Interviewer: How does a nanobody grip a largely helical surface where greasy side chains lie among charged ones? That is the problem posed by this sulfurtransferase TusA family protein from Acetobacteraceae.

The target sequence is MLKSMSDQPDQQLDIRSETCPMTFVRTRLKLDRMAKGELLEVLYAGEEPARNLPKTATEQGHAVILHEEGRLIIRKG

The starting nanobody is EVQLVESGGGVVQPGGSLRLSCAASGFTFDDYVDSWVRQAPGKGPEWVSWIFSRYGSTFYADSVKGRFTISRDNSKNTLYLQMNSLRPEDTALYYCARLETDPSGELEHYSSQGTLVTVSS

This is the structural model for those sequences.
């Protein structure tokens, strides 16, 4: 189900206190359970997840809908 | 209740091999990540390998890639770490961990107590 691009993602994940590899591991585990079209909001900290989370999500077939400092919205593919 | 129980630690010479096992019980959800974590004396934890239940994807830290192999036997609900070509710097407390997702999407983290691996002449 594709919802309107309003303020409410379907799932939320706060990994600001996590470091590699848990930032990737937790994000992927969340996405693996989600239905196609659902939105996941990810709050992160640091340059490594800012670079790697959008890349790994795209490689896995998801779409990065929004990428701002410390915040991603990923649509499950 | 939920438990992770590891075994297989010990003392080996450099260049040797060891196989760690981690038996999981009490878990009911299908989506999880199992991992091996080590903590050397005076250092923080290092995540050395992990395996996703969905699709069986495996990952390794650069420090162990090519020497360690993670695997799972789903019929025994048991996680393994095959450690080859061991080096003194592999000396650490090794423990297994599971991160799982319940049906509501909440993440839960569990870990075992650990087994000591000592690599020395």
């Amino acid at each position: 189900m594709l919802k309107s691009m309003s303020d409410q993602p379907d799932q939320q994940l706060d990994i600001r206190s996590e470091t590699c590899p848990m930032t990737f591991v937790r994000t992927r585990l969340k996405l693996d359970r989600m239905a196609k079209g659902e939105l996941l909001e990810v709050l992160y900290a640091g340059e490594e997840p800012a670079r790697n989370l959008p890349k790994t999500a795209t490689e896995q077939g998801h779409a990065v809908i929004l990428h701002e400092e410390g915040r991603l919205i990923i649509r499950k593919g | 209740e939920v438990q992770l129980v590891e075994s297989g630690g010990g003392v080996v010479q450099p260049g040797g091999s060891l196989r760690l096992s981690c038996a999981a019980s009490g878990f009911t959800f299908d989506d999880y990540v199992d991992s091996w974590v080590r903590q050397a004396p005076g250092k923080g934890p290092e995540w050395v390998s992990w395996i996703f239940s969905r699709y069986g994807s495996t990952f390794y830290a650069d420090s162990v890639k090519g020497r360690f192999t993670i695997s799972r036997d789903n019929s025994k609900n048991t996680l393994y770490l095959q450690m080859n070509s061991l080096r003194p710097e592999d000396t650490a407390l090794y423990y297994c961990a599971r991160l799982e997702t319940d049906p509501s999407g909440e993440l839960e983290h569990y870990s075992s107590q650990g087994t000591l691996v000592t690599v020395s002449s």

Designer: It has to balance burying nonpolar surface against the cost of taking water away from charges. Every structure and binding effect discussed here is a computational prediction, not a measurement. Numbering runs sequentially along each chain, with no antibody scheme, and each trial is compared with the template, the best design so far.

Interviewer: Binder Leu99 rests against target Arg26 and Leu29. What is the impact of Leu99 to Asp on binding strength?

Designer: Predicted strength increases. Asp99 trades that packing for a salt bridge with target Arg26, which suggests that this arginine is better met by an opposite charge. Asp99 enters the template.

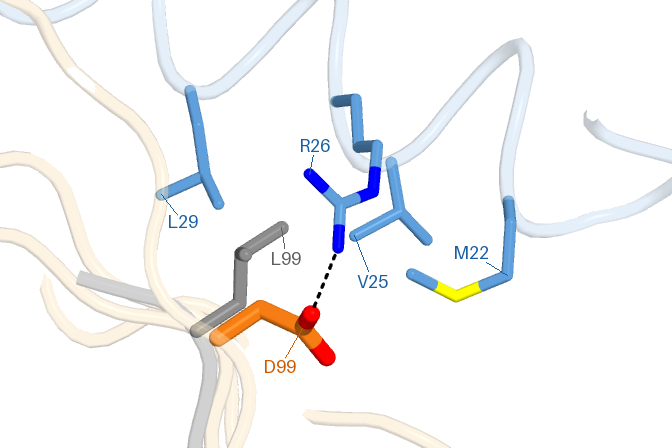
Leu99 to Asp, with the old side chain gray, the new one orange, and target Met22, Val25, Arg26 and Leu29 blue. Dashes in these pictures mark polar contacts in a single prediction; the text goes by what most predictions agree on, which may be fewer bonds.

Interviewer: Binder Tyr32 only grazes target Leu29. Is Tyr32 to Leu tolerated without loss of affinity?

Designer: No, predicted affinity drops, so Tyr32 stays. Leucine makes the same glancing contact, which leaves the loss unexplained.

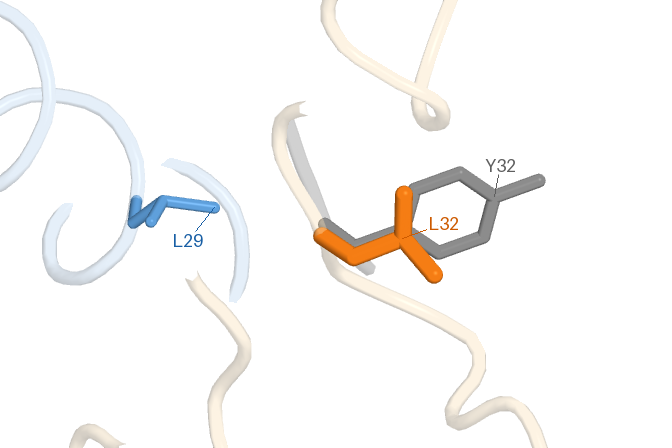
Tyr32 to Leu beside target Leu29.

Interviewer: Binder Tyr55 brushes target Arg28, while binder Leu107 lies against target Arg26 and Leu29. Where does Tyr55 to Trp with Leu107 to Arg land relative to the template?

Designer: Far below it in the predictions, and neither is kept. No reliable bound arrangement emerges. An arginine near target Arg26 could be repelled, but the bulkier tryptophan may also contribute.

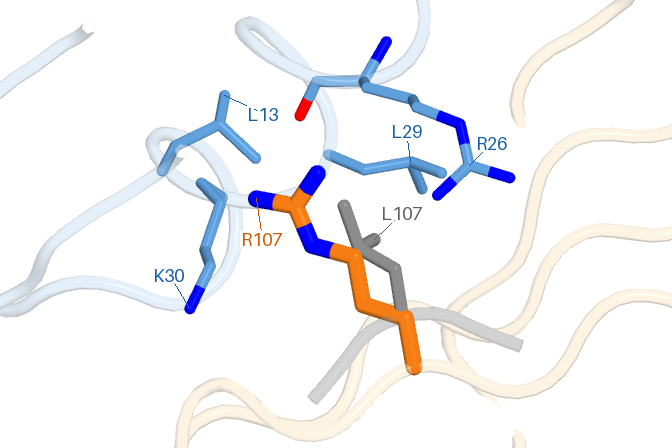
Leu107 to Arg, overlaid on the earlier design's pose, with target Leu13, Arg26, Leu29 and Lys30.

Interviewer: Binder Thr101 touches target Arg33. Is the Thr101 to Val variant worse at binding than the template?

Designer: No, it is predicted to be better. Val101 still meets target Arg33 and adds Leu29. Replacing a hydroxyl with a methyl probably suits that nonpolar neighbor while hardly changing size. Val101 is carried forward.

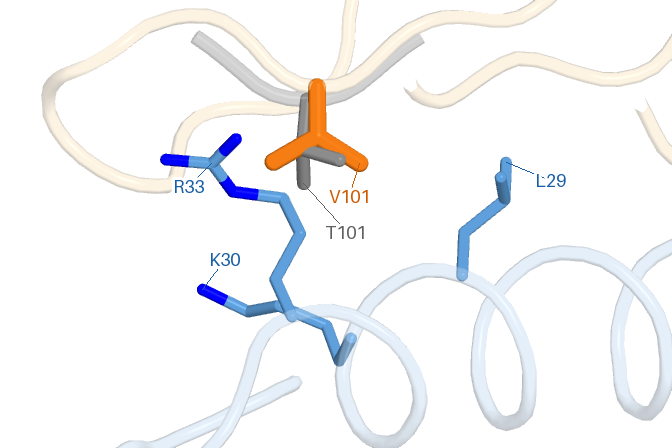
Thr101 to Val with target Leu29, Lys30 and Arg33.

Interviewer: Binder Asp99 pairs with target Arg26. What would you expect from returning Asp99 to Leu?

Designer: Probably weaker binding. Leucine recovers its packing against target Arg26 and Leu29, but that apparently cannot replace the salt bridge. Asp99 remains.

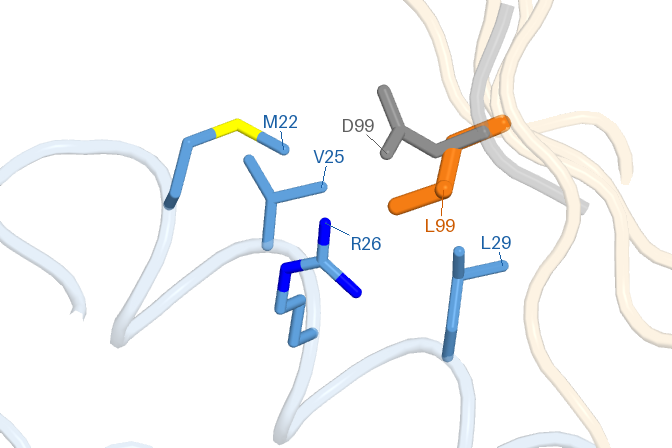
Asp99 to Leu with target Met22, Val25, Arg26 and Leu29.

Interviewer: Binder Asp31 lies against target Arg33 in a salt bridge, and binder Trp50 covers target Pro21 and Val25. Does Asp31 to Gln with Trp50 to His weaken or strengthen the association?

Designer: It greatly weakens the modelled association, so the template stands. His50 keeps the same partners, but Gln31 only skims target Leu29, Asp32 and Arg33. Binder Arg54 also lets go of target Asp32, and binder Ser57 loses its hydrogen bond to target Arg28. The missing charge, the smaller ring or both could be responsible.

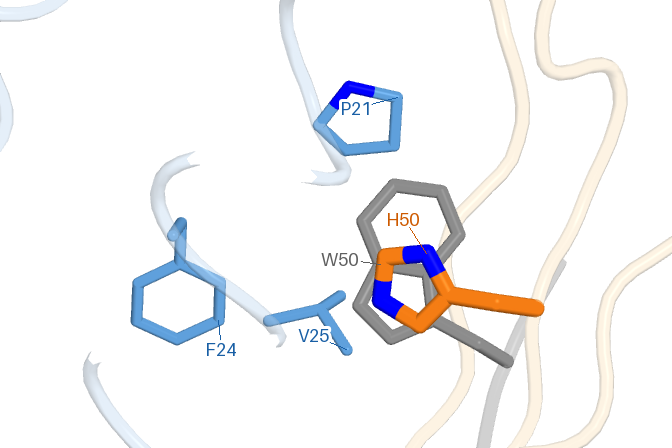
Trp50 to His with target Pro21, Phe24 and Val25.

Interviewer: Binder Leu107 sits against target Arg26 and Leu29. How does Leu107 to Gln affect binding strength?

Designer: Computed strength falls sharply. The binder shifts, with Gln107 touching target Met22. Binder Trp47 and Trp50 pick up new contacts, but binder Asp31 loses its salt bridge to target Arg33. Leucine's nonpolar packing seems to hold the pose in place, and it stays.

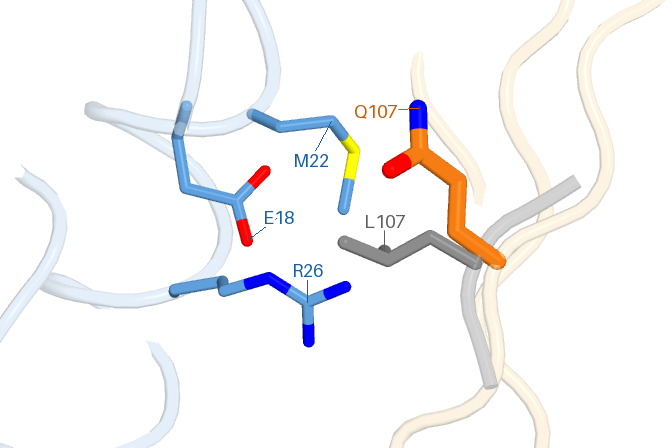
Leu107 to Gln, with the old binder laid onto the new pose, near target Glu18, Met22 and Arg26.

Interviewer: Binder Arg54 leans on target Asp32 and hydrogen-bonds to its backbone. Is Arg54 to Lys tolerated?

Designer: Yes, with predicted affinity about unchanged. Lysine preserves both contacts, which may be why. Backbone hydrogen bonds appear from Lys54 to target Arg28 and from binder Pro103 to target Arg33, but Lys54 nears the like charge of target Lys76, and binder Asp31 loses its salt bridge. The template keeps Arg54.

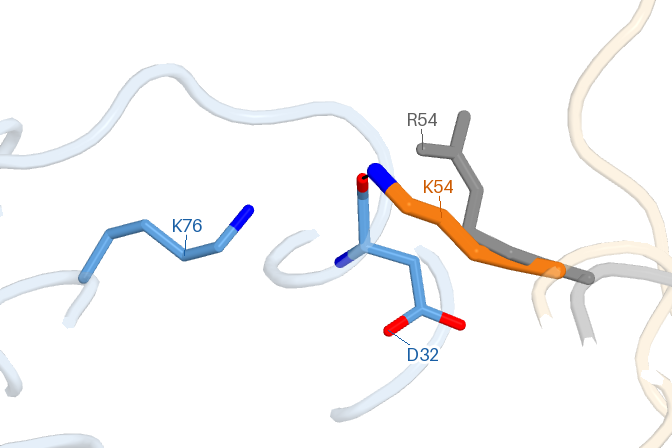
Arg54 to Lys with target Asp32 and Lys76.

Interviewer: Binder Val101 nestles against target Leu29 and Arg33. Where does Val101 to Tyr land relative to the template?

Designer: Below it in predicted binding. Tyrosine reaches target Lys30 as well, but binder Gly105 loses its backbone hydrogen bond to that lysine, and binder Leu107 comes off target Leu29. The large ring probably crowds its neighbors. Val101 stays.

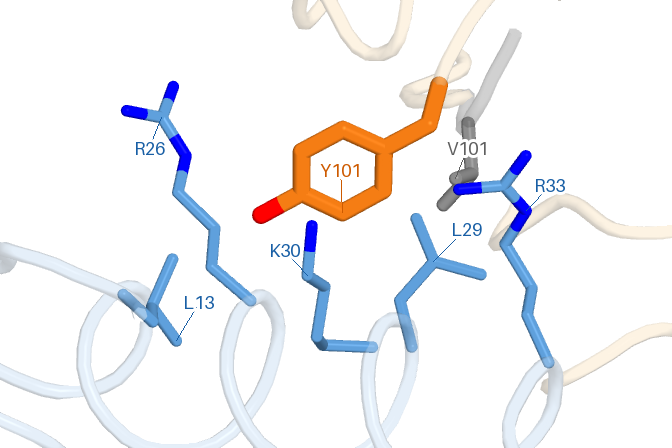
Val101 to Tyr with target Leu13, Arg26, Leu29, Lys30 and Arg33.

Interviewer: Binder Phe52 spans target Phe24, Val25, Arg28 and Leu29, while binder Val101 meets target Leu29 and Arg33. Does Phe52 to Thr with Val101 to Ile bind worse than the template?

Designer: Yes, far worse by prediction, and both are dropped. There is no dependable pose to inspect. Losing the broad aromatic contact is a plausible cause, though this trial cannot separate the substitutions.

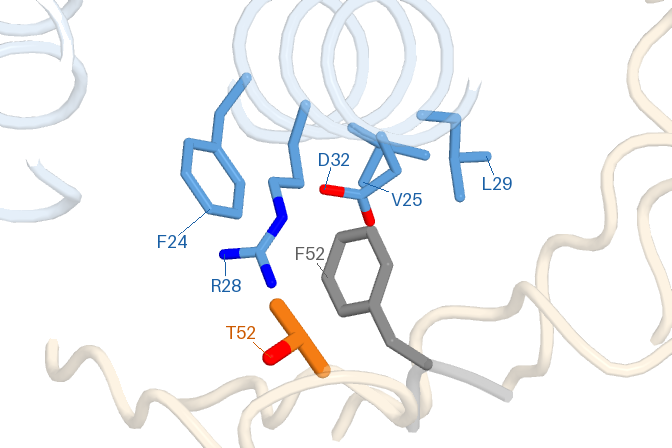
Phe52 to Thr with target Phe24, Val25, Arg28, Leu29 and Asp32.

Interviewer: With binder Phe52 covering that same patch, what would you expect from Phe52 to Ser alone?

Designer: Much weaker binding is predicted. Serine touches only target Phe24, and the binder moves. Its Asp31 leaves target Arg33 for Arg28, and its Arg54 swaps the backbone hydrogen bond for a salt bridge with target Asp32. These new charge pairs apparently cannot make up for the ring, so Phe52 is retained.

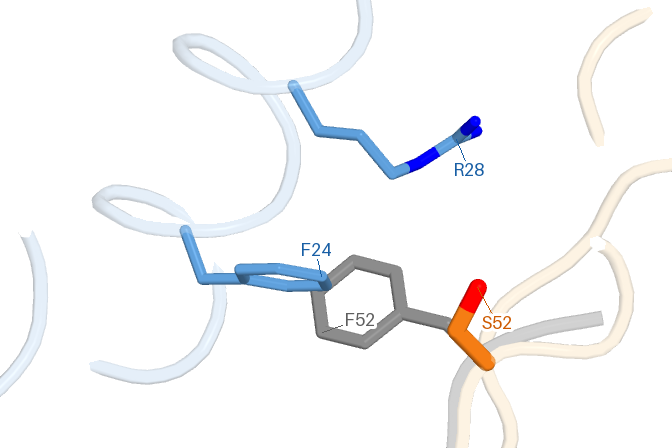
Phe52 to Ser, with the old binder laid onto the new pose, near target Phe24 and Arg28.

Interviewer: Binder Phe52 has those same partners, and binder Tyr55 just reaches target Arg28. Does Phe52 to Tyr with Tyr55 to Asp weaken or strengthen the association?

Designer: It strengthens the modelled association, and both join the template. Tyr52 lies against target Arg28, Leu29 and Asp32, hydrogen-bonding to the last, while Asp55 forms a salt bridge with target Arg28. Binder Trp50 takes over target Phe24 as binder Phe59 moves to target Pro21. Both substitutions seem to supply suitable polar partners, but neither can be credited alone.

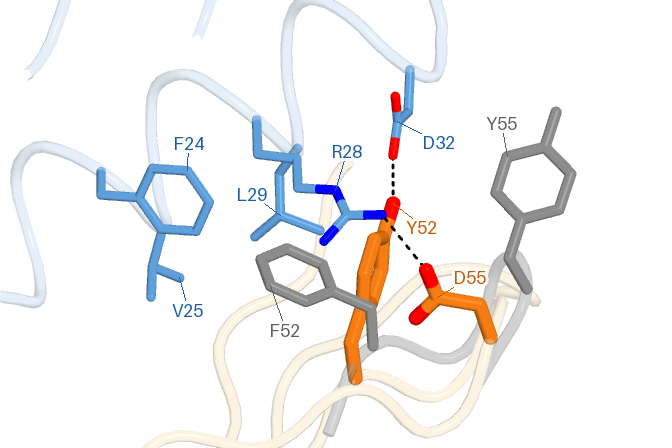
Phe52 to Tyr and Tyr55 to Asp with target Phe24, Val25, Arg28, Leu29 and Asp32.

Interviewer: Binder Leu107 still contacts target Arg26 and Leu29. What is the impact of Leu107 to Gln in this template?

Designer: Predicted binding strength again decreases steeply. Gln107 touches target Met22 and hydrogen-bonds to Arg26, but the pose shifts, and binder Asp31, Trp47 and Trp50 each lose packing. A hydrogen bond looks like a poor exchange for leucine's fit, so Leu107 stays.

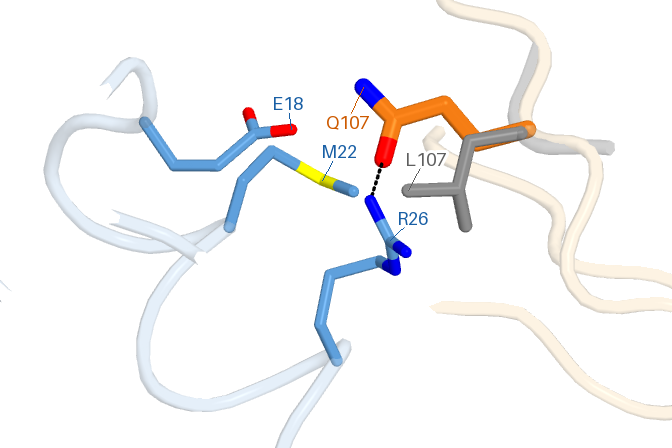
Leu107 to Gln near target Glu18, Met22 and Arg26, with the old binder superimposed on the new pose.

Interviewer: Binder Asp99 still bridges to target Arg26. Is Asp99 to Leu tolerated now?

Designer: No, the computed loss of affinity is large. Leu99 contacts target Arg26 and Leu29, and binder Leu107 gains target Lys30, but the salt bridge goes. Binder Trp50 also loses target Pro21, and binder Ser57 its hydrogen bond to target Arg28. Each comparison at position 99 points to the value of the negative charge, and Asp99 is kept.

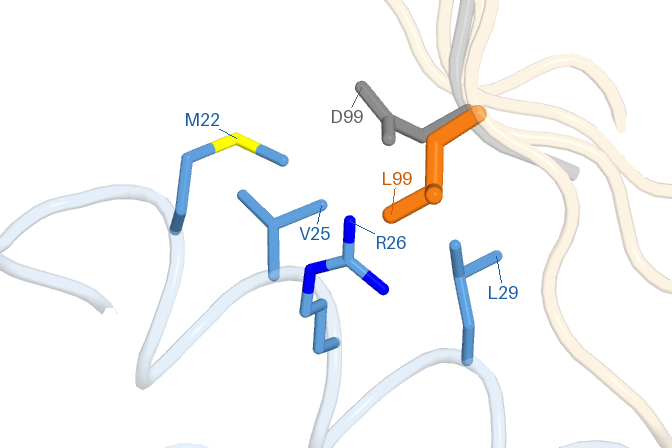
Asp99 to Leu among target Met22, Val25, Arg26 and Leu29.

Interviewer: Binder Arg54 holds target Asp32 through packing and a bond to its backbone, though close to the like charge of target Arg33. Where does Arg54 to His land?

Designer: Below the template, by prediction. Histidine makes no lasting target contact. It probably lacks the reach that arginine and lysine share, so Arg54 remains.

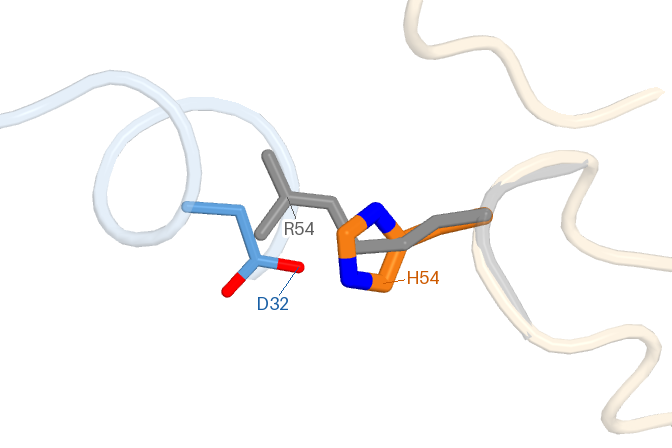
Arg54 to His beside target Asp32.

Interviewer: Binder Asp55 pairs with target Arg28, and binder Gly105 makes a backbone hydrogen bond to target Lys30. Is Asp55 to Glu with Gly105 to Tyr worse at binding?

Designer: Yes, it is predicted to be far worse, and neither is adopted. No trustworthy pose shows why. The longer acid might misplace its charge, or tyrosine might distort a loop that relies on glycine.

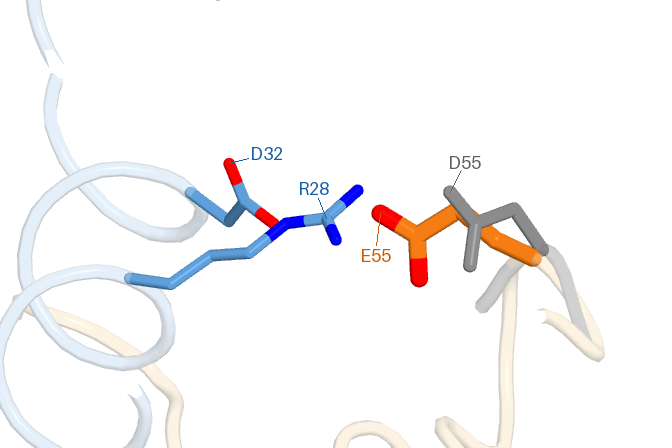
Asp55 to Glu, overlaid on the earlier design's pose, with target Arg28 and Asp32.

Interviewer: Binder Arg54 engages target Asp32, and binder Val101 touches target Leu29 and Arg33. Does Arg54 to Lys with Val101 to Ile weaken or strengthen the association?

Designer: It weakens the predicted association, leaving the template unchanged. Lys54 touches target Asp32 without the hydrogen bond, and Ile101 adds target Lys30. Target Arg33 gains a backbone hydrogen bond from binder Pro103 but loses binder Asp31. Lysine alone is neutral in an earlier template, which casts suspicion on isoleucine's bulk without isolating it.

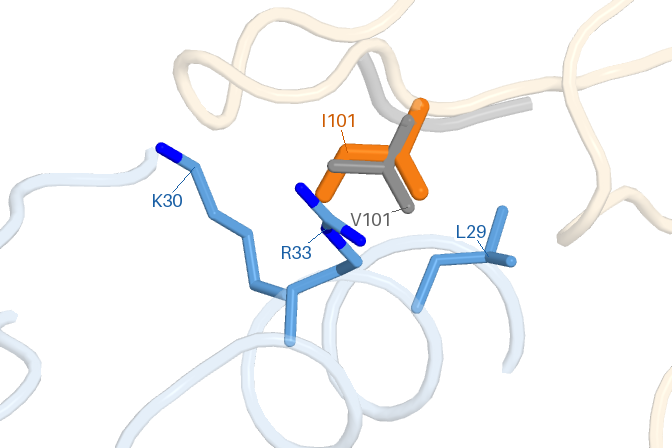
Val101 to Ile with target Leu29, Lys30 and Arg33.

Interviewer: Which design ranks best overall?

Designer: The one combining Phe52 to Tyr, Tyr55 to Asp, Leu99 to Asp and Thr101 to Val. Its predicted binding is far better than the starting design's, with moderate confidence in the modelled interface.

Its sequence is EVQLVESGGGVVQPGGSLRLSCAASGFTFDDYVDSWVRQAPGKGPEWVSWIYSRDGSTFYADSVKGRFTISRDNSKNTLYLQMNSLRPEDTALYYCARDEVDPSGELEHYSSQGTLVTVSS

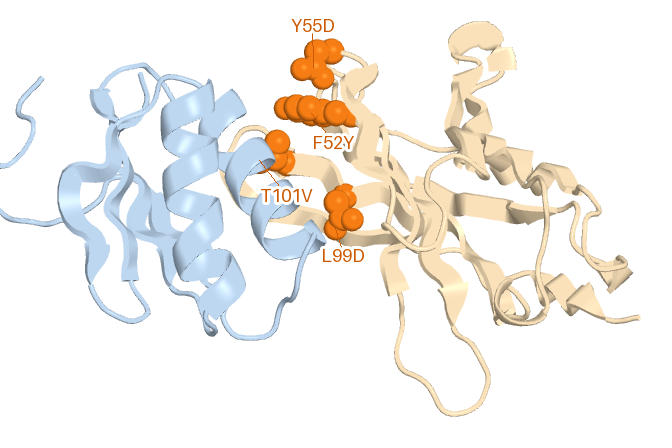
The whole final complex, with the target pale blue, the binder pale orange and the side chains that differ from the start as orange spheres.

Interviewer: What does this target want from a binder?

Designer: The predictions favor acids facing its arginines: binder Asp99 at target Arg26 most clearly, with Asp55 at target Arg28 and Asp31 at target Arg33 less directly supported. They also favor a long hydrogen-bond donor at binder position 54, reaching the backbone of target Asp32.

Among those charges, they favor well-fitted packing: an aromatic ring at binder position 52, a compact nonpolar valine at 101 and leucine at 107, all meeting target Leu29. Binder Val33, Trp47, Trp50 and Phe59 cover the adjoining nonpolar surface.

They argue against a small polar residue at binder position 52, glutamine at 107, tyrosine at 101, histidine at 54 and leucine at 32 or 99. An added contact seems to help little when it displaces the ones around it.